Designing an antibody Fv against a plant TFIIB cyclin-like domain

The starting design is an antibody Fv that sits across a loop and neighboring helices of its target, a transcription factor TFIIB cyclin-like domain-containing protein from flowering plants (Mesangiospermae). All structures and binding effects here are computed, and only experiments could confirm them.

The target sequence, possibly one domain of the protein, is: MFVWNKSITPCRRSTISVAAAVIYIISQLSDERKLLKDISLATGVAEGTIRNSYKYLYPYVSRLIPSWYAKEEDLKNLSSP

The starting heavy and light chains are: VH: QVQLVQSGAEVKKPGSSVKVSCKASGGSLYFSDISWVRQAPGQGLEWMGWILVVLGKTNYAQKFQGRVIITADESSNTAYMELNSLKSEDTAVYYCAKLFAADPDDDDYDDDDDEDIWGQGTMVTVSS VL: DIVLTQTPLSLPVSLGDQASISCRSSQSVVDSDGDQEFHWYLQKPGQSPKLLIYKVSNRYSGVPDRFSGSGSGTDFTLKISRVEAEDLGVYFCSQEDSSGPVTFGAGTKLELK

Predicted starting complex, target first:
Amino acid sequence: MFVWNKSITPCRRSTISVAAAVIYIISQLSDERKLLKDISLATGVAEGTIRNSYKYLYPYVSRLIPSWYAKEEDLKNLSSP
Amino acid sequence: QVQLVQSGAEVKKPGSSVKVSCKASGGSLYFSDISWVRQAPGQGLEWMGWILVVLGKTNYAQKFQGRVIITADESSNTAYMELNSLKSEDTAVYYCAKLFAADPDDDDYDDDDDEDIWGQGTMVTVSS
Amino acid sequence: DIVLTQTPLSLPVSLGDQASISCRSSQSVVDSDGDQEFHWYLQKPGQSPKLLIYKVSNRYSGVPDRFSGSGSGTDFTLKISRVEAEDLGVYFCSQEDSSGPVTFGAGTKLELK
Repeated sequence: MFVWNKSITPCRRSTISVAAAVIYIISQLSDERKLLKDISLATGVAEGTIRNSYKYLYPYVSRLIPSWYAKEEDLKNLSSP
Repeated sequence: QVQLVQSGAEVKKPGSSVKVSCKASGGSLYFSDISWVRQAPGQGLEWMGWILVVLGKTNYAQKFQGRVIITADESSNTAYMELNSLKSEDTAVYYCAKLFAADPDDDDYDDDDDEDIWGQGTMVTVSS
Repeated sequence: DIVLTQTPLSLPVSLGDQASISCRSSQSVVDSDGDQEFHWYLQKPGQSPKLLIYKVSNRYSGVPDRFSGSGSGTDFTLKISRVEAEDLGVYFCSQEDSSGPVTFGAGTKLELK
């Protein structure tokens, strides 16, 4: 269980940066992994912005990614934020 | 452009609950966070909490912790706020809003990348 | 919780006047990245609040250039260079910090003398 505390920055994120970070997660779990740069170019969202939204979402990937798409063991292969 | 349309006014007795809906059109709420803000008659704005729809993750103001439940239904593109154990001081207009959010690391300070959108408000009157 | 204190609570003006509204926070709103999630809203009679100024000094889309925001840390100011009839209403400051909830000031009513 992940506990939210003061040392973590829980700032709200823009809608498009959340969407881009979800695409980045899905890409990493797919057969054809995209570079962060490629997702940045396609979405128009800066790489740093995607990385920060990814960091925000990372503790919650098991809520986000259904088990039929990727197993829990495969989620361990996601890039460290 | 996204629009937020809320359910109609309600009159409630003390001790009951109210559930206000907030339906989006012109865009999906899925990747957005939705806040609930209330305003008692002649008073200021009071933030109650938010939900990040894609995660179902909520954050509640301490004052409302234990009484407020914020939910969302992706399939109907609708967010909800339920306030329990109503008292006369809960009489207020309740707004849903997609509050402005700009990412801290974005090199481009373009305010057009994110919208600030408020519903029309829902009057909830609590009286015996 | 960060408390925002607005002064004045009521600001009577004549059309064409310059108006200045102050907001002081109980602690700095500067986050660890140097950003300040501090905003100004206008609520006109019978309407929902509308964003005017975001991140201290940036005008939101469609906001006239007679509105300007300034300040840092704990002291913030909204100025209106020439008040027009459509500017009347209640102005709120707001903040969102990394550790806490969104909070609003009590409001400043801009009204005709």

Residues are numbered sequentially along each chain, without an antibody numbering scheme. Target Arg12 forms salt bridges with heavy Asp33 and light Glu96, lies against heavy Trp50 and Ala101, and hydrogen-bonds to the backbone of heavy Leu99 and Phe100. Heavy Phe31 rests on target Val18, Ala19 and Val22, while heavy CDR-H2 covers target Tyr56, Leu57, Tyr60 and Leu64. In CDR-H3, heavy Asp103 and Asp105 supply hydrogen bonds to target Ser14, Ser17 and Asn52.

Each step alters the reference, the best design so far, which at first is the starting design.

1. What happens with heavy Lys57His and Pro104Gly together? Lys57 in CDR-H2 lies against target Tyr60, and Pro104 in CDR-H3 only grazes target Arg13. Predicted affinity stays about level, and neither change is kept. His57 just brushes target Tyr56 and Tyr60, and Gly104 skims target Thr49. Heavy Asp103 gains contact with target Arg13 and Ser14 but leaves Thr49, and heavy Asp105 loses its packing against target Asn52, so gains and losses may cancel.

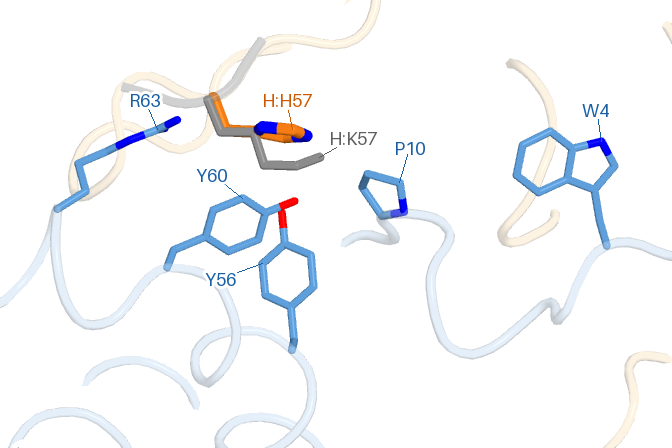
Heavy Lys57His near target Tyr56, Tyr60 and Arg63, with the old side chain gray, the new one orange and target residues blue. Only one of the repeated predictions is pictured each time, with dashes for its possible hydrogen bonds; the text goes by what most predictions agree on, which may be fewer bonds.

2. How does the design respond to light Ser98Tyr and Val102Ile? Both are in CDR-L3, where Ser98 touches target Thr9 and Val102 has no lasting target contact. The pair is predicted to boost binding, and both changes enter the reference. Tyr98 spreads over target Thr9 and Pro10, Ile102 lightly touches target Arg12, and heavy Asp105 gains a salt bridge to target Arg13. A broad ring plausibly covers this loop better than serine, though the credit cannot be divided between the changes.

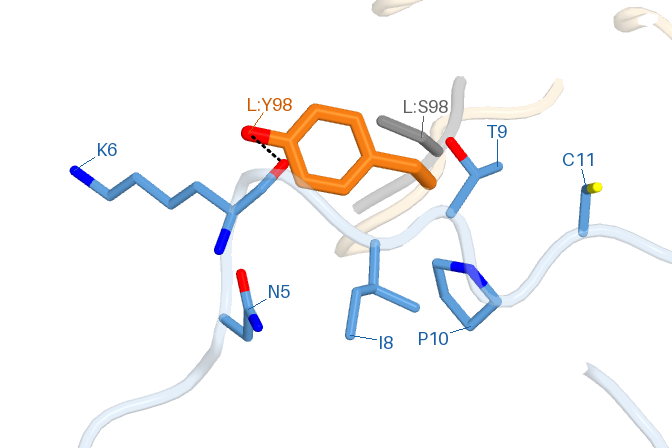
Light Ser98Tyr beside target Ile8, Thr9, Pro10 and Cys11.

3. Does side-chain shape matter in heavy Leu55Ile? This CDR-H2 leucine nestles against target Leu57, Tyr60 and Leu64. Predicted affinity rises, and Ile55 is carried forward. It meets the same residues, and its backbone hydrogen-bonds to target Arg63. Heavy Val54 now reaches target Leu64 and heavy Asp105 reaches target Thr49, while heavy Asp114 loses its packing against target Ser14. Isoleucine is the same size as leucine but branches nearer the backbone, which may seat the loop better on this hydrophobic patch.

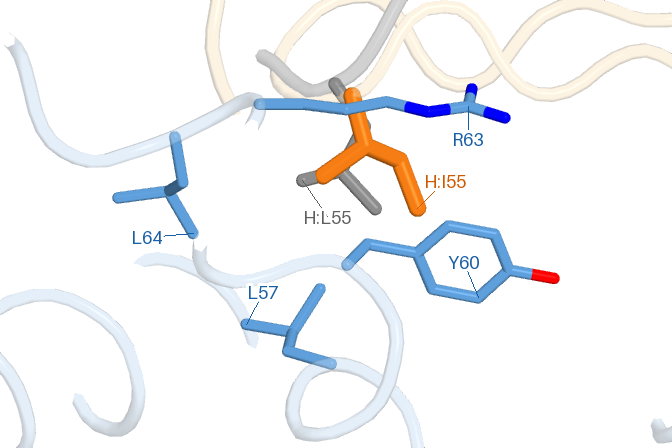
Heavy Leu55Ile among target Leu57, Tyr60, Arg63 and Leu64.

4. What does heavy Val54Ile do next door? Val54 rests against target Leu64. The change is computed to be unfavorable and is dropped. Ile54 still touches Leu64 and finds no new partner, while heavy Asp105 slips off target Thr49. The extra carbon may crowd the loop, but the contacts give no clear explanation.

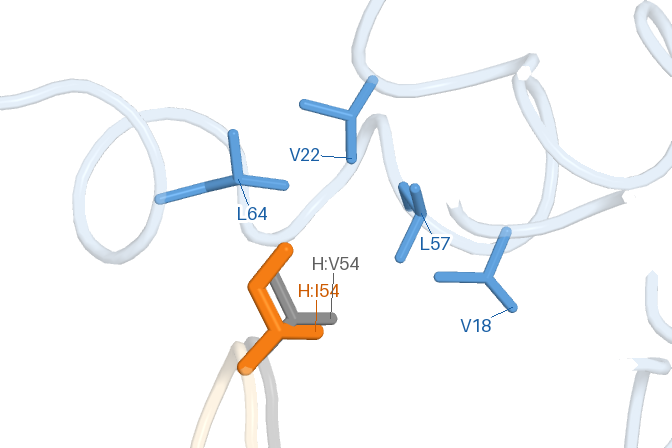
Heavy Val54Ile near target Val18, Val22, Leu57 and Leu64.

5. What comes of adding a hydroxyl with heavy Phe100Tyr? This CDR-H3 residue hydrogen-bonds to target Arg12 through its backbone. Predicted binding hardly moves, so Phe100 stays. Tyrosine keeps that bond, and its side chain finds no target partner, which probably accounts for the indifference. Elsewhere, heavy Asp114 regains target Ser14, heavy Asp105 leaves target Thr49, and heavy Lys98 comes close to the like-charged target Arg12.

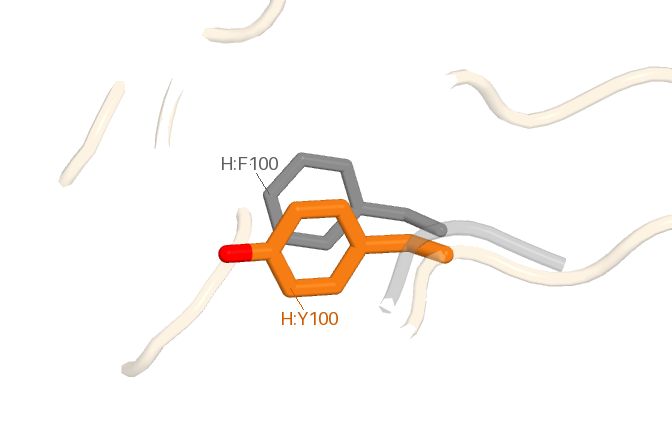
Heavy Phe100Tyr, with no target residue close enough to be drawn.

6. How does light Ser99His fare? Ser99 in CDR-L3 makes only glancing contact with target Ile8 and Thr9. The change is expected to make little difference and is not kept. His99 does settle against Ile8, but that contact at the rim of the interface apparently adds little.

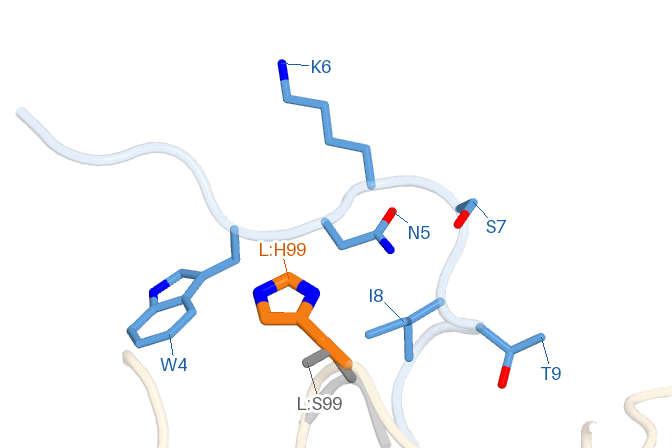
Light Ser99His alongside the target stretch from Trp4 to Thr9.

7. What follows from light Glu96Asn? Glu96 in CDR-L3 lies against target Arg12 and forms a salt bridge with it. Predicted affinity falls sharply, and the reference keeps Glu96. Asn96 still touches the arginine, as light Ile102 now does more fully, but a neutral amide cannot balance its charge. Positive heavy Lys98 also ends up near target Arg12, and heavy Asp105 leaves target Thr49. The lost salt bridge is the likeliest cause, since an enclosed arginine depends on nearby negative partners.

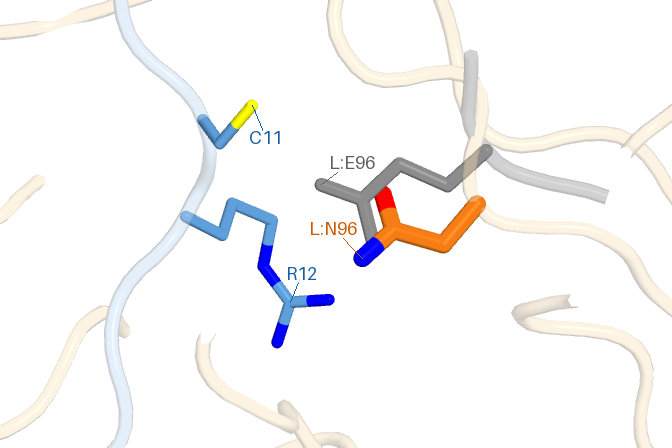
Light Glu96Asn next to target Cys11 and Arg12.

8. What is the effect of heavy Lys57Glu with Ala101Ser? Lys57 leans on target Tyr60, and Ala101 in CDR-H3 sits against target Arg12. This variant is predicted to bind more weakly and is set aside. Glu57 keeps the Tyr60 contact and adds a salt bridge to target Arg63, while Ser101 trades the Arg12 contact for hydrogen bonds to the backbone of target Arg13 and Ser14. New polar bonds may not repay the cost of shedding water, and either change could be responsible.

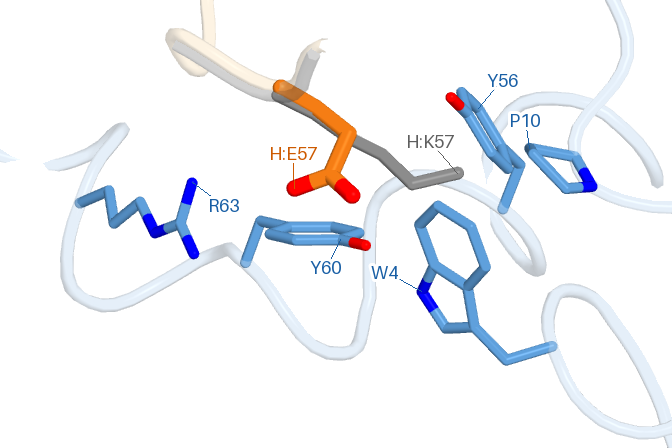
Heavy Lys57Glu near target Tyr56, Tyr60 and Arg63.

9. What does a side chain do at heavy position 56, in Gly56Asn? The CDR-H2 glycine only brushes target Arg63. The computed effect is roughly neutral, leaving the reference as it is. Asn56 hydrogen-bonds to Arg63 through its backbone, and heavy Asp105 loses target Thr49. The new side chain itself seems to contribute little.

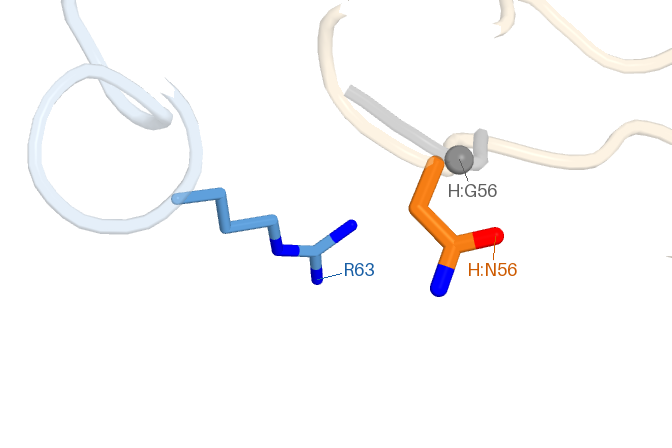
Heavy Gly56Asn beside target Arg63.

10. How do light Glu96Trp and Tyr98Leu act together? Glu96 pairs with target Arg12, and Tyr98, in the current model, lies against target Cys11. They are predicted to diminish binding greatly, and neither is retained. Trp96 only grazes Arg12, and Leu98 contacts target Lys6 instead of Cys11. Losing the salt bridge again would fit the result of step 7, although the leucine may share the blame.

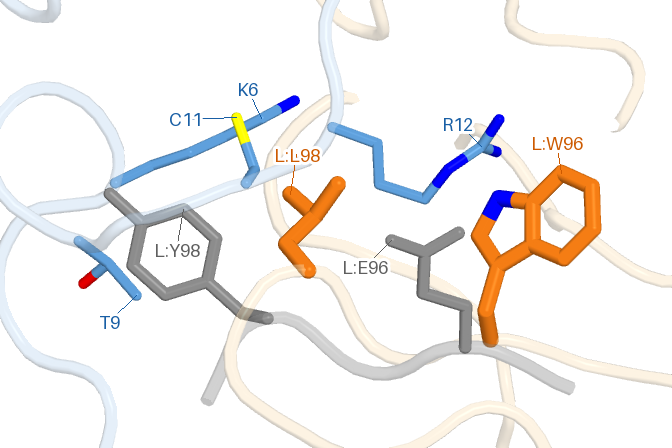
Light Tyr98Leu and Glu96Trp with target Lys6, Thr9, Cys11 and Arg12.

11. Where does light Asp31Phe lead? Asp31 in CDR-L1 has no persistent contact with the target. The change is expected to hurt binding, so Asp31 remains. Phe31 finds no lasting partner either, but the Fv shifts on the target: light Tyr98 reaches target Ser7, and heavy Asp103 loses its packing against target Ser14. The effect appears to be indirect, perhaps arising from that shift.

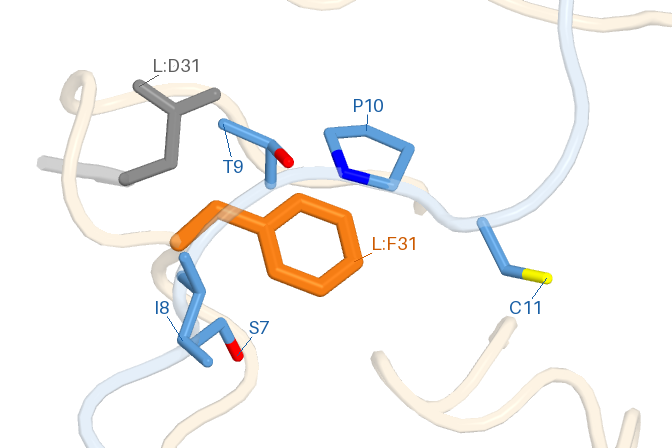
Light Asp31Phe and the target stretch from Ser7 to Cys11.

12. What about heavy Lys57Glu paired with Asp108Tyr? Lys57 touches target Tyr60, while Asp108 in CDR-H3 makes no regular target contact. Predicted affinity falls, and both changes are discarded. Glu57 again bridges to target Arg63, and Tyr108 meets target Ala46. However, heavy Asp103 and Asp105 lose their salt bridges to target Arg13, and Asp103 loses its packing against target Ser14, which may outweigh the gains. Glu57 is shared with step 8 but is never tried alone, so its own effect is uncertain.

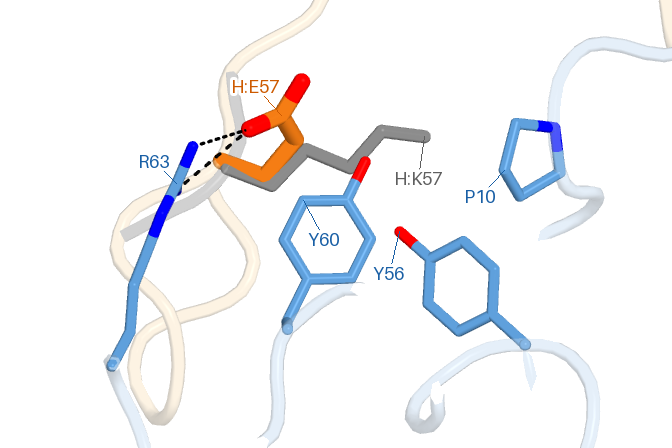
Heavy Lys57Glu with target Pro10, Tyr56, Tyr60 and Arg63.

13. What happens when heavy Ile55Val and Leu99Val shorten their side chains? Ile55 covers target Leu57, Tyr60 and Leu64 and bonds through its backbone to target Arg63, while the Leu99 backbone bonds to target Arg12. The combination is computed to be unfavorable and goes no further. All those contacts survive, Val99 adds packing against Arg12, and heavy Asp114 regains target Ser14. The contacts do not explain the decline, though smaller side chains may fill space less snugly.

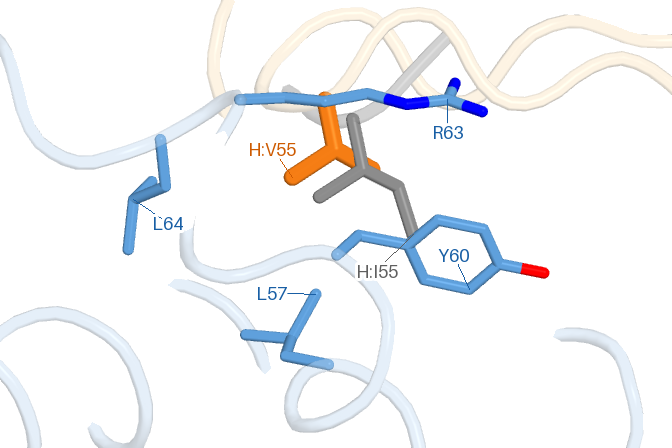
Heavy Ile55Val among target Leu57, Tyr60, Arg63 and Leu64.

14. Does reversing a charge with heavy Asp114Arg matter? This CDR-H3 aspartate is in faint contact with target Ser14 and Thr15. Predicted affinity is essentially unchanged, and the reference stands. Arg114 has no lasting target contact, while light Tyr98 gains a backbone-to-backbone hydrogen bond with target Cys11. Position 114 seems too peripheral for its charge to count for much.

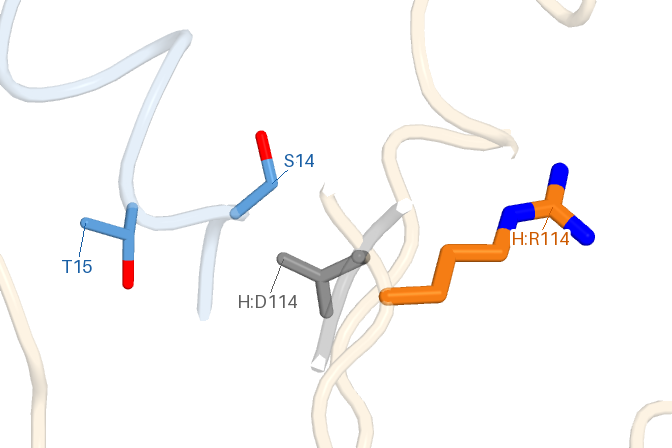
Heavy Asp114Arg near target Ser14 and Thr15.

15. How does the design take heavy Phe31Ile with Asp33Arg? In CDR-H1, Phe31 covers target Val18, Ala19 and Val22, and Asp33 forms a salt bridge with target Arg12. The variant is predicted to bind far more weakly and is not adopted. It cannot be placed reliably on the target, so its contacts are unknown. Arg33 would plausibly repel Arg12, and Ile31 would offer the helix less surface, but these effects cannot be separated.

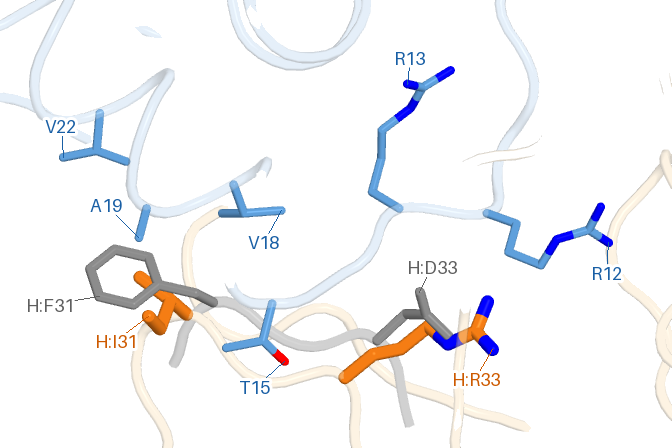
Heavy Phe31Ile and Asp33Arg with target Arg12, Thr15, Val18, Ala19 and Val22.

The best design overall is the reference from step 3, carrying light Ser98Tyr, light Val102Ile and heavy Leu55Ile. It is predicted to bind much more tightly than the start, with moderate confidence in the modelled interface.

Its sequences are: VH: QVQLVQSGAEVKKPGSSVKVSCKASGGSLYFSDISWVRQAPGQGLEWMGWILVVIGKTNYAQKFQGRVIITADESSNTAYMELNSLKSEDTAVYYCAKLFAADPDDDDYDDDDDEDIWGQGTMVTVSS VL: DIVLTQTPLSLPVSLGDQASISCRSSQSVVDSDGDQEFHWYLQKPGQSPKLLIYKVSNRYSGVPDRFSGSGSGTDFTLKISRVEAEDLGVYFCSQEDYSGPITFGAGTKLELK

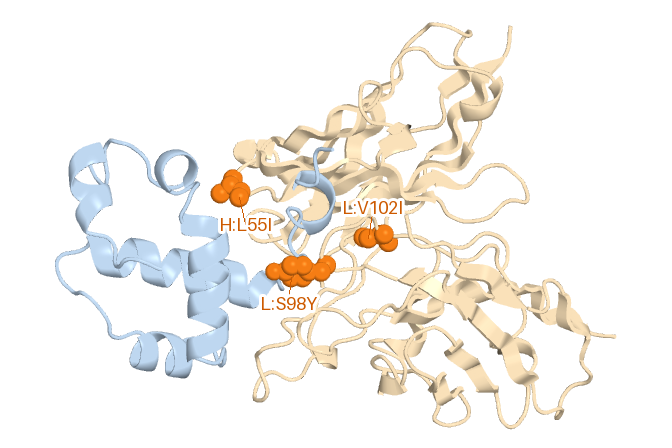
The final complex, with the target pale blue, the binder pale orange and side chains that differ from the start as orange spheres.

So what does this target want from a binder? Above all, the predictions favor acidic partners for target Arg12, at light 96 and probably heavy 33, with heavy Trp50 and Ala101 enclosing it. They also favor keeping heavy Asp103 and Asp105, which pair with target Arg13 and form hydrogen bonds across target Ser14, Ser17, Thr49 and Asn52.

The hydrophobic surfaces appear to reward a close fit: isoleucine at heavy 55 and valine at heavy 54 for the patch around target Leu57, Tyr60 and Leu64, and the retained heavy Phe31 over target Val18, Ala19 and Val22. Light Tyr98, together with light Ile102, suits the target loop from Thr9 to Arg12.

The predictions argue against removing or reversing the negative charges around target Arg12, enlarging heavy 54 to isoleucine, or putting phenylalanine at light 31. Extra contacts at the rim, such as light His99 against target Ile8 or a salt bridge to target Arg63, bring no predicted gain in the variants tried.